# Side-chain changes in a minibinder against Max-like protein X

The target is Max-like protein X from Rhabditida, possibly just one domain of it. The site is a mostly helical surface of aliphatic and aromatic side chains, interspersed with charged and polar ones.

Target sequence: MNTNGGSAQSIDKKKETHLRCERQRREAINNGYNELRELLPQSMSSLGCKTTNASILFRSSDYIQQLTAKLENQEEELSKLRSKVAALQMIASEYENLSMENYPQLEESRDQQALIRLLEMVFESFKKDVDTSDYEKLTKTLLAWVEKLDYKSISIEALAHLYTTNA

The binder has 85 residues arranged in three helices.

Starting binder: MDLLQELLRKLAKILREGKENGEPLKDALNEIFDTLFDFFGMLMAEFSNVFSEDFLDRVKKKFKKRWSKYIEAVFEIAEELEEDN

Backbone model:
């Protein structure tokens, strides 16, 4: 039973190694397609066609293009909104110069004054509604105060008051 | 992420730990101020990119001084009411 130096066994081991590596590679590729399929929205998967790996690639490419277009549109809209805010800030500054400037509190931008006004509004609201006499009263009133505080509306009001209060 | 829910969680933690550790109420109120200031400062920064750290530090110091005076006044009044015989 002496065959020449394990040459036949060595070839069989190399062939087995190739087959195992190829199966692992195919499994990894299939797992990748499954992950892409799970990321696609349901509306893109209900076309009534068989779901093939090629179909998954085309749908994924289309979805990425849709997301990219949405992102670009959102960035353009943000740029338009920032330009509008800047223009409104310039108009508000012109009205401030025409209106009587009674007392400059700070030599700072109108956005900085809006933050100070927001903090004053919050501070006065805190003093009115929050009971600081002990831990139980503080806990009850502070958490209730935070929950009812419409911080987004107060922030917008503080900005709007400085920029566009008179039509 | 919900900014309001995170704020509530931070404030509840300050109050719970302060009460459990016997922390003076004044110290807990100072921590609450820092938390509220950071929250509203960060909120306003989302609407503007004008705020520098130097500006925020100056404003924080001004309002912390007013906060401290208010808290001291509240505790002073409470002491007077307790000792009014």

All structures and binding effects here are computed, and nothing has been measured. Each round applies several changes together to the running best, initially the starting binder. Residues numbered above 85 belong to the target, and the rest are the binder's unless stated otherwise.

## Round 1: Lys19Arg, Glu23Gln, Phe55Leu

This round puts arginine in place of Lys19 and glutamine in place of Glu23, both beside Tyr135, plus leucine in place of Phe55, which rests on Gln112 and Leu115.

Predicted affinity holds about level, and the running best stays. Both Tyr135 contacts survive, the hydrogen bond from position 23 probably because it uses the backbone. Leu55 lets go of Leu115, but Val59 picks it up, which may compensate.

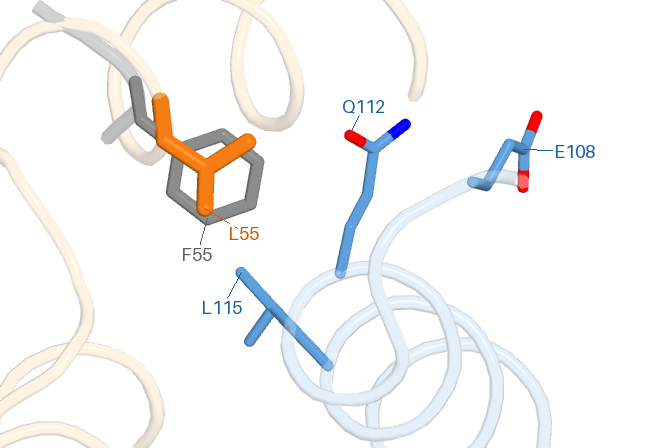
Leucine in place of Phe55 near Gln112 and Leu115, with the old side chain gray, the new one orange and target residues blue. Dashes in these pictures mark polar contacts in a single prediction; the text counts only contacts that most of the models share.

## Round 2: Leu4Lys, Phe55Glu, Phe63Ser

Helix 1 takes lysine in place of Leu4, which touches Val146 and Tyr151. Helix 3 takes glutamate in place of Phe55, on Gln112 and Leu115, and serine in place of Phe63, on Leu119 and Glu120.

The set is expected to make little difference and is not kept. Lys4 hydrogen-bonds to the backbone of Glu147 and Leu149, while Glu55 and Ser63 only graze the target. A gain on one helix may cancel a loss on the other.

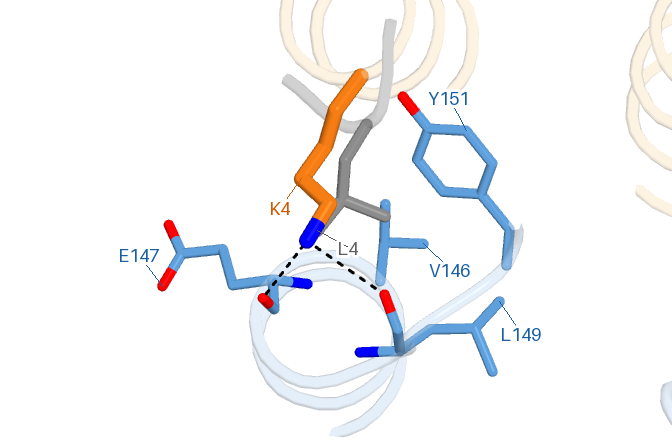
Lysine in place of Leu4 near Glu147, Leu149 and Tyr151, with the old binder overlaid on the new pose.

## Round 3: Leu4Lys, Leu7Arg, Leu8Pro, Tyr70His

Three leucines around Val146 change, with lysine in place of Leu4, arginine in place of Leu7 and proline in place of Leu8. There is also histidine in place of Tyr70, which lies against Lys127.

Predicted affinity falls sharply. His70 keeps its partner and Pro8 still meets Val146, but Arg7 makes only glancing contact and Lys4 forms none of its earlier hydrogen bonds. Proline lacks the backbone NH that a helix relies on, so it may distort this stretch just as two charges replace its hydrophobic surface.

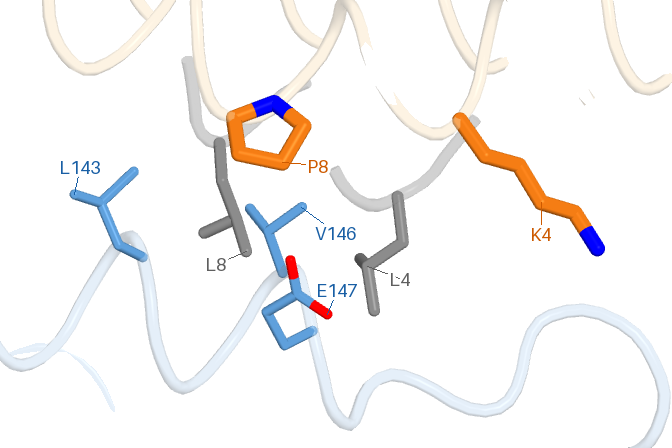
Proline in place of Leu8 and lysine in place of Leu4, with Leu143, Val146 and Glu147 and the old binder superimposed.

## Round 4: Leu8Phe, Leu11Gln, Leu43Lys, Val50Ile

Here we have phenylalanine in place of Leu8 (on Leu143, Val146 and Glu147), glutamine in place of Leu11 (on Leu142), lysine in place of Leu43 (on Tyr151) and isoleucine in place of Val50 (no lasting contact).

Together they are expected to hurt. The binder shifts, with Phe8 on Leu142 and Val146 and Ile50 on Asp111. Gln11 and Lys43 hardly reach their partners, suggesting that polar side chains suit these hydrophobic spots poorly.

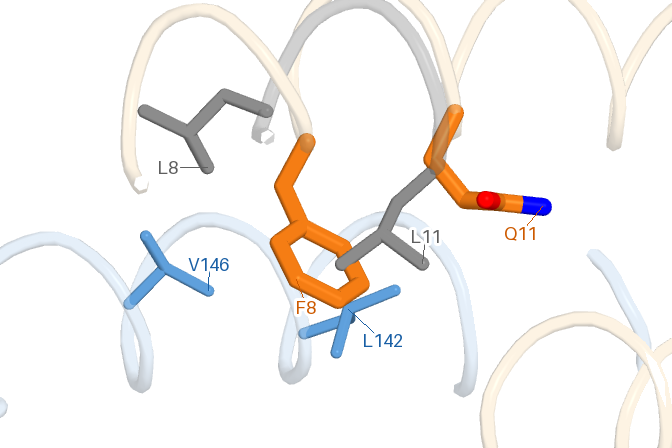
Phenylalanine in place of Leu8 and glutamine in place of Leu11 near Leu142 and Val146, with the old binder superimposed.

## Round 5: Thr35Ala, Val50Asp, Phe55Glu

Alanine in place of Thr35 and aspartate in place of Val50 alter positions with no steady partner. Glutamate in place of Phe55 again removes the ring from Gln112 and Leu115.

Predicted affinity is essentially unchanged, so the starting binder remains the running best. Glu55 holds on to Gln112, and Asp50 sits near the like charge of Asp111 without an evident net cost. The ring at 55 looks dispensable.

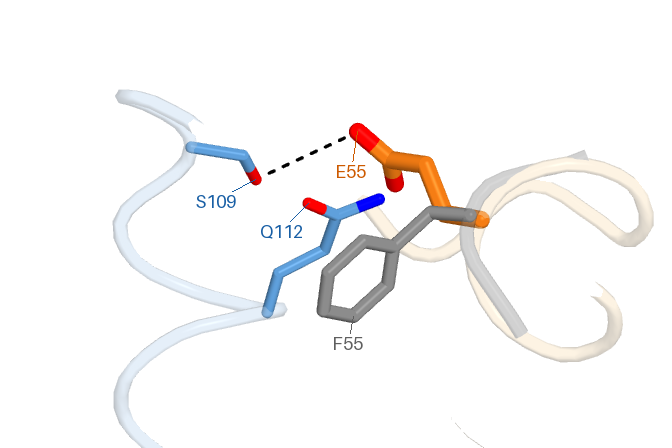
Glutamate in place of Phe55 near Ser109 and Gln112, with the old binder superimposed.

## Round 6: Leu25Lys, Phe39Asn, Val59Ile

Helix 2 gets lysine in place of Leu25, on Asp134 and Tyr135, and asparagine in place of Phe39, on Tyr151. Helix 3 gets isoleucine in place of Val59, which brushes Ile116 and Leu119.

This combination is expected to hurt badly. Lys25 keeps its neighbors and adds Ser133, and Ile59 settles on Ile116. However, Tyr151 loses both position 39 and Leu4, and Phe40 and Met44 shed some packing. Removing the Phe39 ring is a plausible cause, though it is not tested alone.

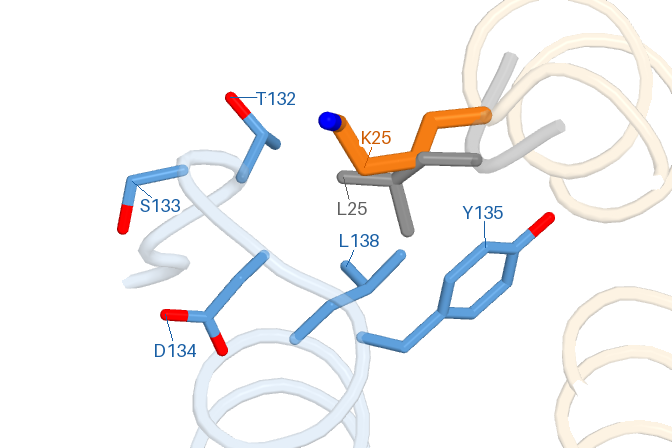
Lysine in place of Leu25 beside Ser133, Asp134 and Tyr135.

## Round 7: Met1Asp, Leu8Ile, Asn49Gly

Two loop residues without steady contacts change, with aspartate in place of Met1 and glycine in place of Asn49. Alongside comes isoleucine in place of Leu8, which touches Leu143, Val146 and Glu147.

Predicted affinity rises, and all three changes enter the running best. Ile8 keeps only Val146, while Ala12 takes over Leu143. The contacts do not explain the gain, which could also come from the loops.

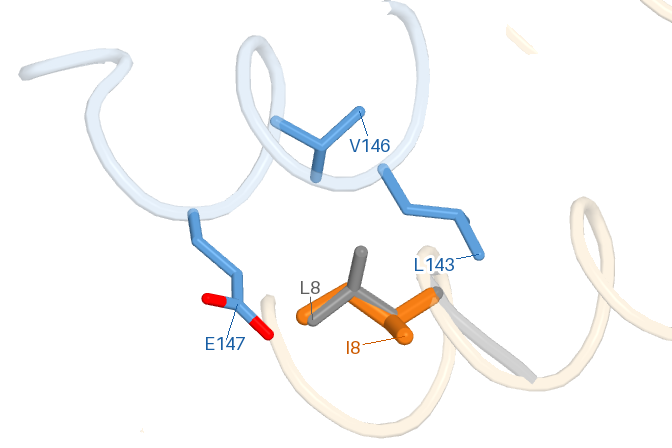
Isoleucine in place of Leu8 near Leu143, Val146 and Glu147, with the old binder superimposed.

## Round 8: Ile8Leu, Phe40Leu, Met44Asp

Leucine returns in place of Ile8, on Val146. With it come leucine in place of Phe40, which spans Leu118, Val122, Leu149 and Tyr151, and aspartate in place of Met44, which lies among Ala114, Leu115, Leu118 and Leu159.

The result is a fall in predicted affinity. Leu8 recovers its original contacts, but Leu40 reaches only Leu119 and Asp44 disengages. This hydrophobic patch probably needs bulk and offers a short carboxylate nothing in return for shedding water.

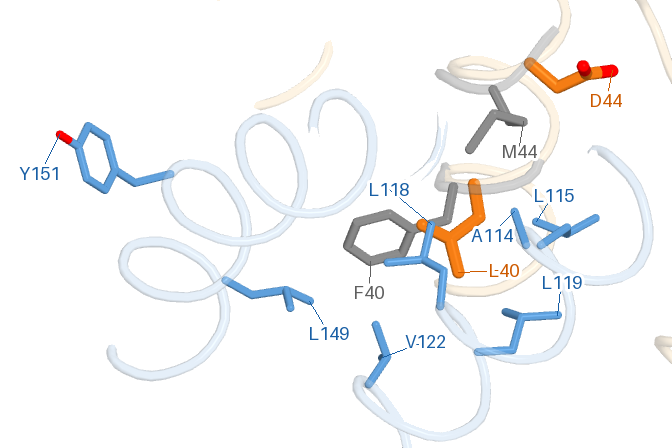
Leucine in place of Phe40 and aspartate in place of Met44, with Leu115, Leu118, Leu119 and Val122.

## Round 9: Leu4Ala, Leu36Phe, Phe37Val

Next are alanine in place of Leu4 (on Val146 and Tyr151), phenylalanine in place of Leu36 (on Trp145) and valine in place of Phe37 (on Leu119).

These changes are expected to hurt. Phe36 adds Phe126, but Ala4 loses Val146 and Val37 scarcely reaches Leu119. Shrinking two side chains may cost more than the new ring supplies, or that ring may itself fit poorly.

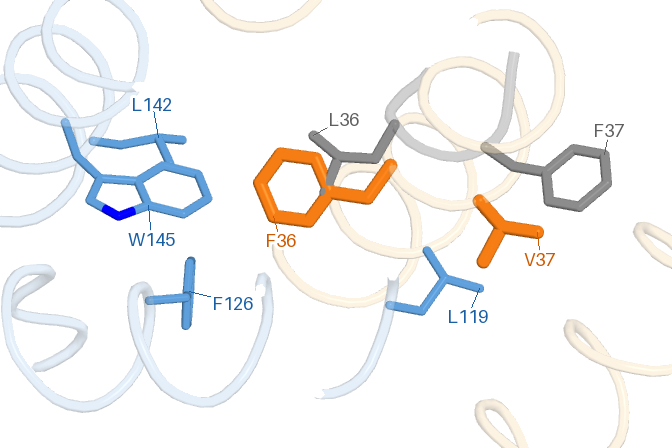
Phenylalanine in place of Leu36 and valine in place of Phe37 near Leu119, Phe126 and Trp145, with the old binder superimposed.

## Round 10: Phe51Leu, Phe63Val, Ala73Lys

Leucine in place of Phe51 removes a ring from Asp111, Gln112 and Leu115, and valine in place of Phe63 removes one from Ile116, Leu119 and Glu120. Lysine goes in place of Ala73, which has no regular partner.

Predicted affinity falls. Neither Leu51 nor Lys73 engages the target, and Val63 retains only Leu119. Since an even smaller residue at 63 is tolerated in round 2's combination, losing Phe51 may matter more.

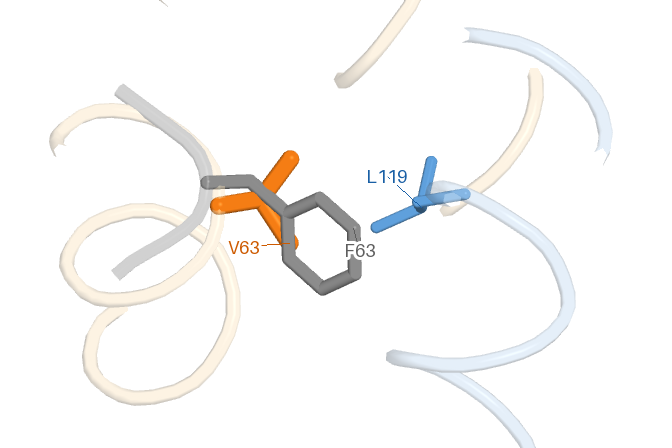
Valine in place of Phe63 beside Leu119, with the old binder superimposed.

## Round 11: Phe33Val, Ile77Met, Leu81Trp

This round tries valine in place of Phe33, methionine in place of Ile77 and tryptophan in place of Leu81. None of the originals touches the target consistently.

The trio is expected to hurt. Trp81 finds the target's Lys80 and Met77 skims the target's Ser83, while Phe40, Phe47 and Phe63 each lose a contact in the main site. Val33 stays off the target, so any effect there is probably indirect, perhaps through the binder's own packing.

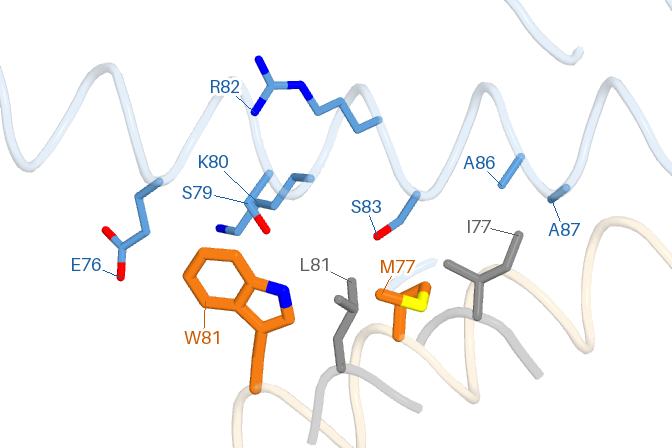
Methionine in place of Ile77 and tryptophan in place of Leu81 near the target's Lys80 and Ser83.

## Round 12: Gly18Ser, Phe63Met, Leu81Lys

The changes are serine in place of Gly18, which grazes Tyr135, methionine in place of Phe63, on Ile116, Leu119 and Glu120, and lysine in place of the unengaged Leu81.

Predicted affinity falls, even though Ser18 rests on Tyr135 and Met63 covers Leu119, Glu120 and Phe123. Lys81 remains unengaged. The contacts offer no clear explanation.

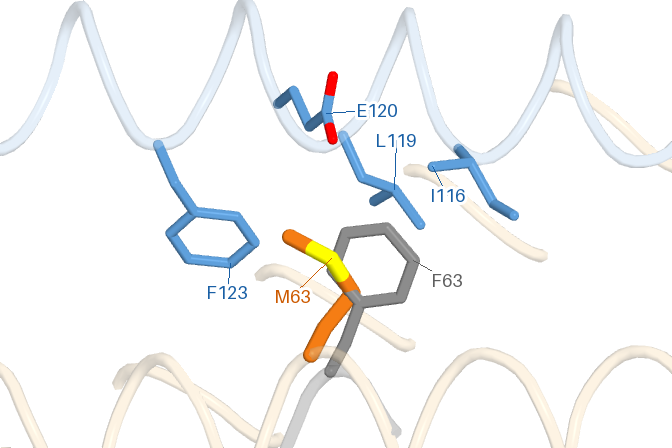
Methionine in place of Phe63 among Ile116, Leu119, Glu120 and Phe123.

## Round 13: Glu23Ile, Arg66Tyr, Lys69Tyr

Isoleucine goes in place of Glu23, whose backbone bonds to Tyr135. Tyrosine goes in place of both Arg66, now salt-bridged to Glu120, and Lys69, which has no steady partner.

Little moves in predicted affinity, and the running best stands. The backbone bond again survives a new side chain, while Tyr66 and Tyr69 merely brush Tyr95 and Ile91, respectively. The salt bridge appears not to be essential.

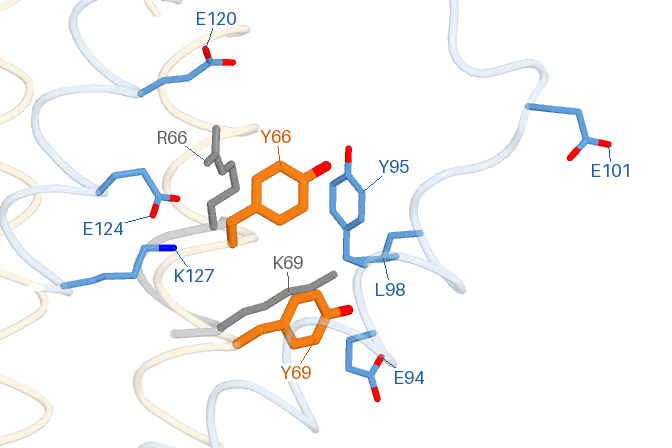
Tyrosines in place of Arg66 and Lys69, with Glu94, Tyr95 and Glu120.

## Round 14: Lys62Ile, Arg66Gln, Tyr70Leu

Helix 3 receives isoleucine in place of Lys62 (no lasting contact), glutamine in place of Arg66 (paired with Glu120) and leucine in place of Tyr70 (on Lys127).

Predicted affinity falls steeply. Ile62 and Gln66 make no stable contact, and Leu70 still meets Lys127. Given round 13, the lost salt bridge is unlikely to be the whole reason. Both sets that replace Tyr70 fare very poorly, which hints that its ring matters without proving it.

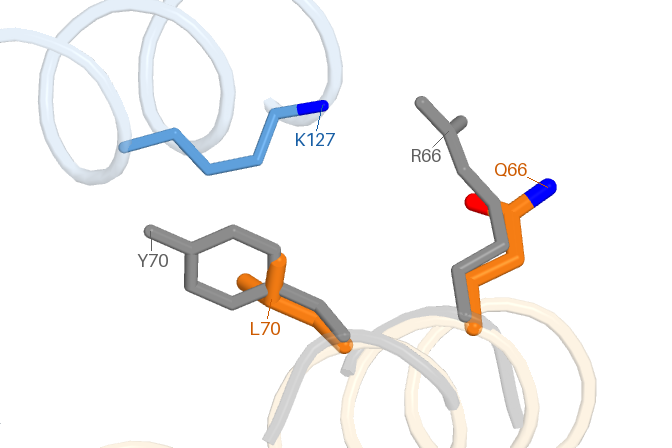
Glutamine in place of Arg66 and leucine in place of Tyr70, with Lys127 and the old binder superimposed.

## Round 15: Ser48Thr, Lys60Arg, Trp67Phe

Now come threonine in place of Ser48, on Asp111, arginine in place of the unengaged Lys60, and phenylalanine in place of Trp67, on Phe123 and Phe126.

The set is expected to help and is carried into the running best. Thr48 and Phe67 keep the same partners, and Arg60 has none. Elsewhere, Asp1 hydrogen-bonds to Tyr151, Phe40 leaves that residue, and Leu36 reaches Phe126. The smaller ring may let nearby side chains settle better, but no single change can be credited.

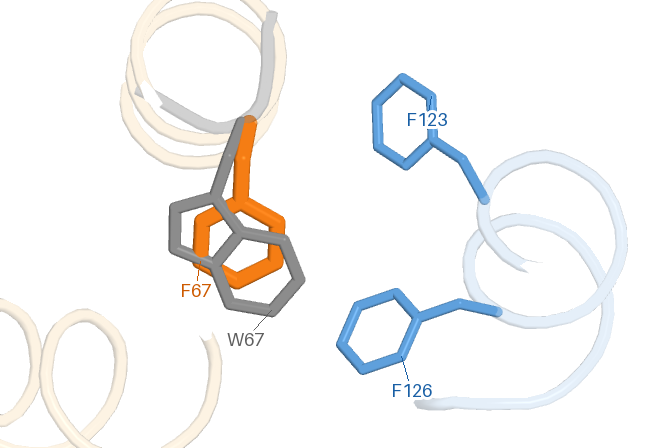
Phenylalanine in place of Trp67 beside Phe123 and Phe126, with the old binder superimposed.

## Round 16: Leu25Tyr, Leu56Val, Glu76Met

This variant has tyrosine in place of Leu25 (on Asp134 and Tyr135), valine in place of Leu56 (just reaching Leu115) and methionine in place of Glu76 (no regular partner).

The predicted effect is roughly neutral, so nothing is kept. Tyr25 hydrogen-bonds to the backbone of Thr132 and Asp134, while Val56 and Met76 sit clear of the target. Glu23 and Ala28 lose Tyr135, so the new bonds may simply replace older interactions.

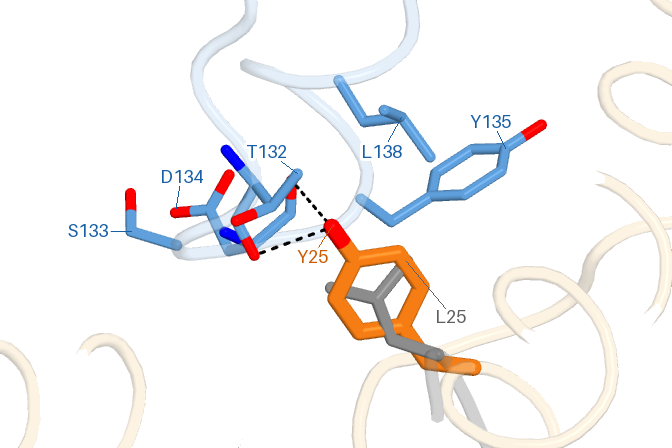
Tyrosine in place of Leu25 near Thr132, Asp134 and Tyr135, with the old binder superimposed.

## Round 17: Leu7Trp, Leu36Phe, Phe39Trp, Phe63Leu

Tryptophan goes in place of both Leu7, on Val146, and Phe39, on Tyr151. They are joined by phenylalanine in place of Leu36, on Phe126 and Trp145, and leucine in place of Phe63, on Leu119 and Glu120.

These four are expected to hurt severely. The binder cannot be placed reliably, so its new contacts are unknown. Enlarging three interface residues at once may overcrowd the site.

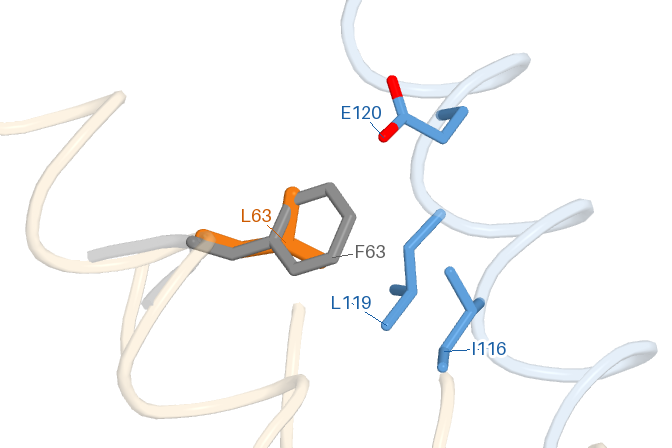
Leucine in place of Phe63 near Ile116, Leu119 and Glu120, with the variant overlaid on the earlier design's pose.

## Round 18: Leu4Lys, Leu43Val, Phe55Glu, Ala78Ile

This round combines lysine in place of Leu4 (on Val146 and Tyr151), valine in place of Leu43 (on Tyr151), glutamate in place of Phe55 (on Gln112, Leu115 and Ile116) and isoleucine in place of the unengaged Ala78.

Predicted affinity rises, making this the running best. Lys4 keeps the leucine's partners and hydrogen-bonds to the backbone of Glu147 and Leu149, as suits a long carbon chain tipped with an amine. Val43 holds Tyr151, Ile78 reaches Ser133, and Val59 covers Leu115 and Ile116 while Glu55 keeps Gln112. Lys4 and Glu55 also appear in the neutral round 2, so the difference may lie in retaining Phe63, adding Val43 and Ile78, or the changes adopted since.

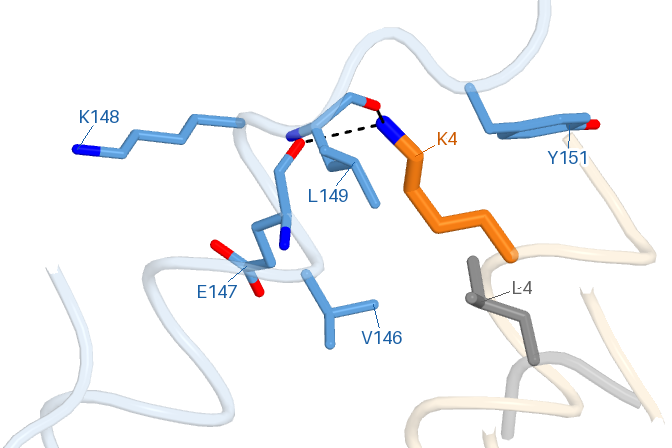
Lysine in place of Leu4 beside Val146, Glu147, Leu149 and Tyr151.

## The resulting design and what this target wants

The overall best is the round 18 design, which also carries the changes from rounds 7 and 15. Its predicted affinity is far above the starting binder's, and its interface is modelled with confidence.

Final binder: DDLKQELIRKLAKILREGKENGEPLKDALNEIFDTLFDFFGMVMAEFTGVFSEDELDRVRKKFKKRFSKYIEAVFEIIEELEEDN

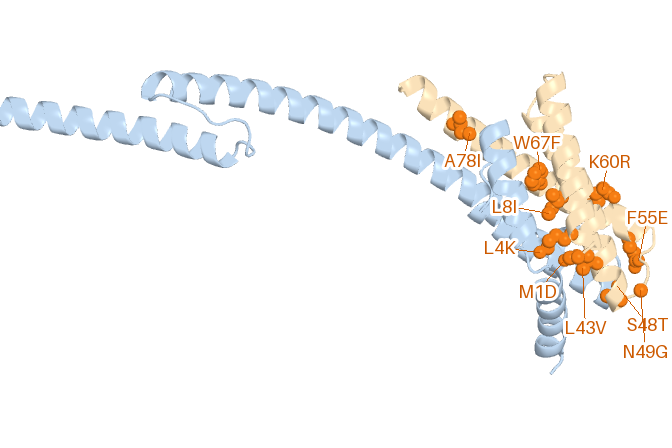
The whole final complex, with the target pale blue, the binder pale orange and side chains that differ from the start as orange spheres.

The predictions favor a broad hydrophobic face. At its center are large nonpolar side chains on helix 2: Phe39 against Tyr151, and Phe40 and Met44 around Leu118. Aliphatic residues at 7, 8, 11 and 15 follow the target helix from Tyr135 to Glu147. Aromatics at 37, 51, 63, 67 and 70 cover the stretch from Asp111 to Lys127, with phenylalanine sufficient at 67.

Polar residues are favored at selected spots, such as lysine at 4 within reach of the target backbone. Position 55 tolerates glutamate, and position 23 accepts varied side chains, probably because it bonds through its backbone.

The predictions disfavor sets that put proline in helix 1, make positions 11, 39, 43 or 44 polar, shrink the rings at 37, 40, 51 or 70, or enlarge several interface residues together. Each of these lessons comes from grouped changes, so treat it as an inference about the individual position.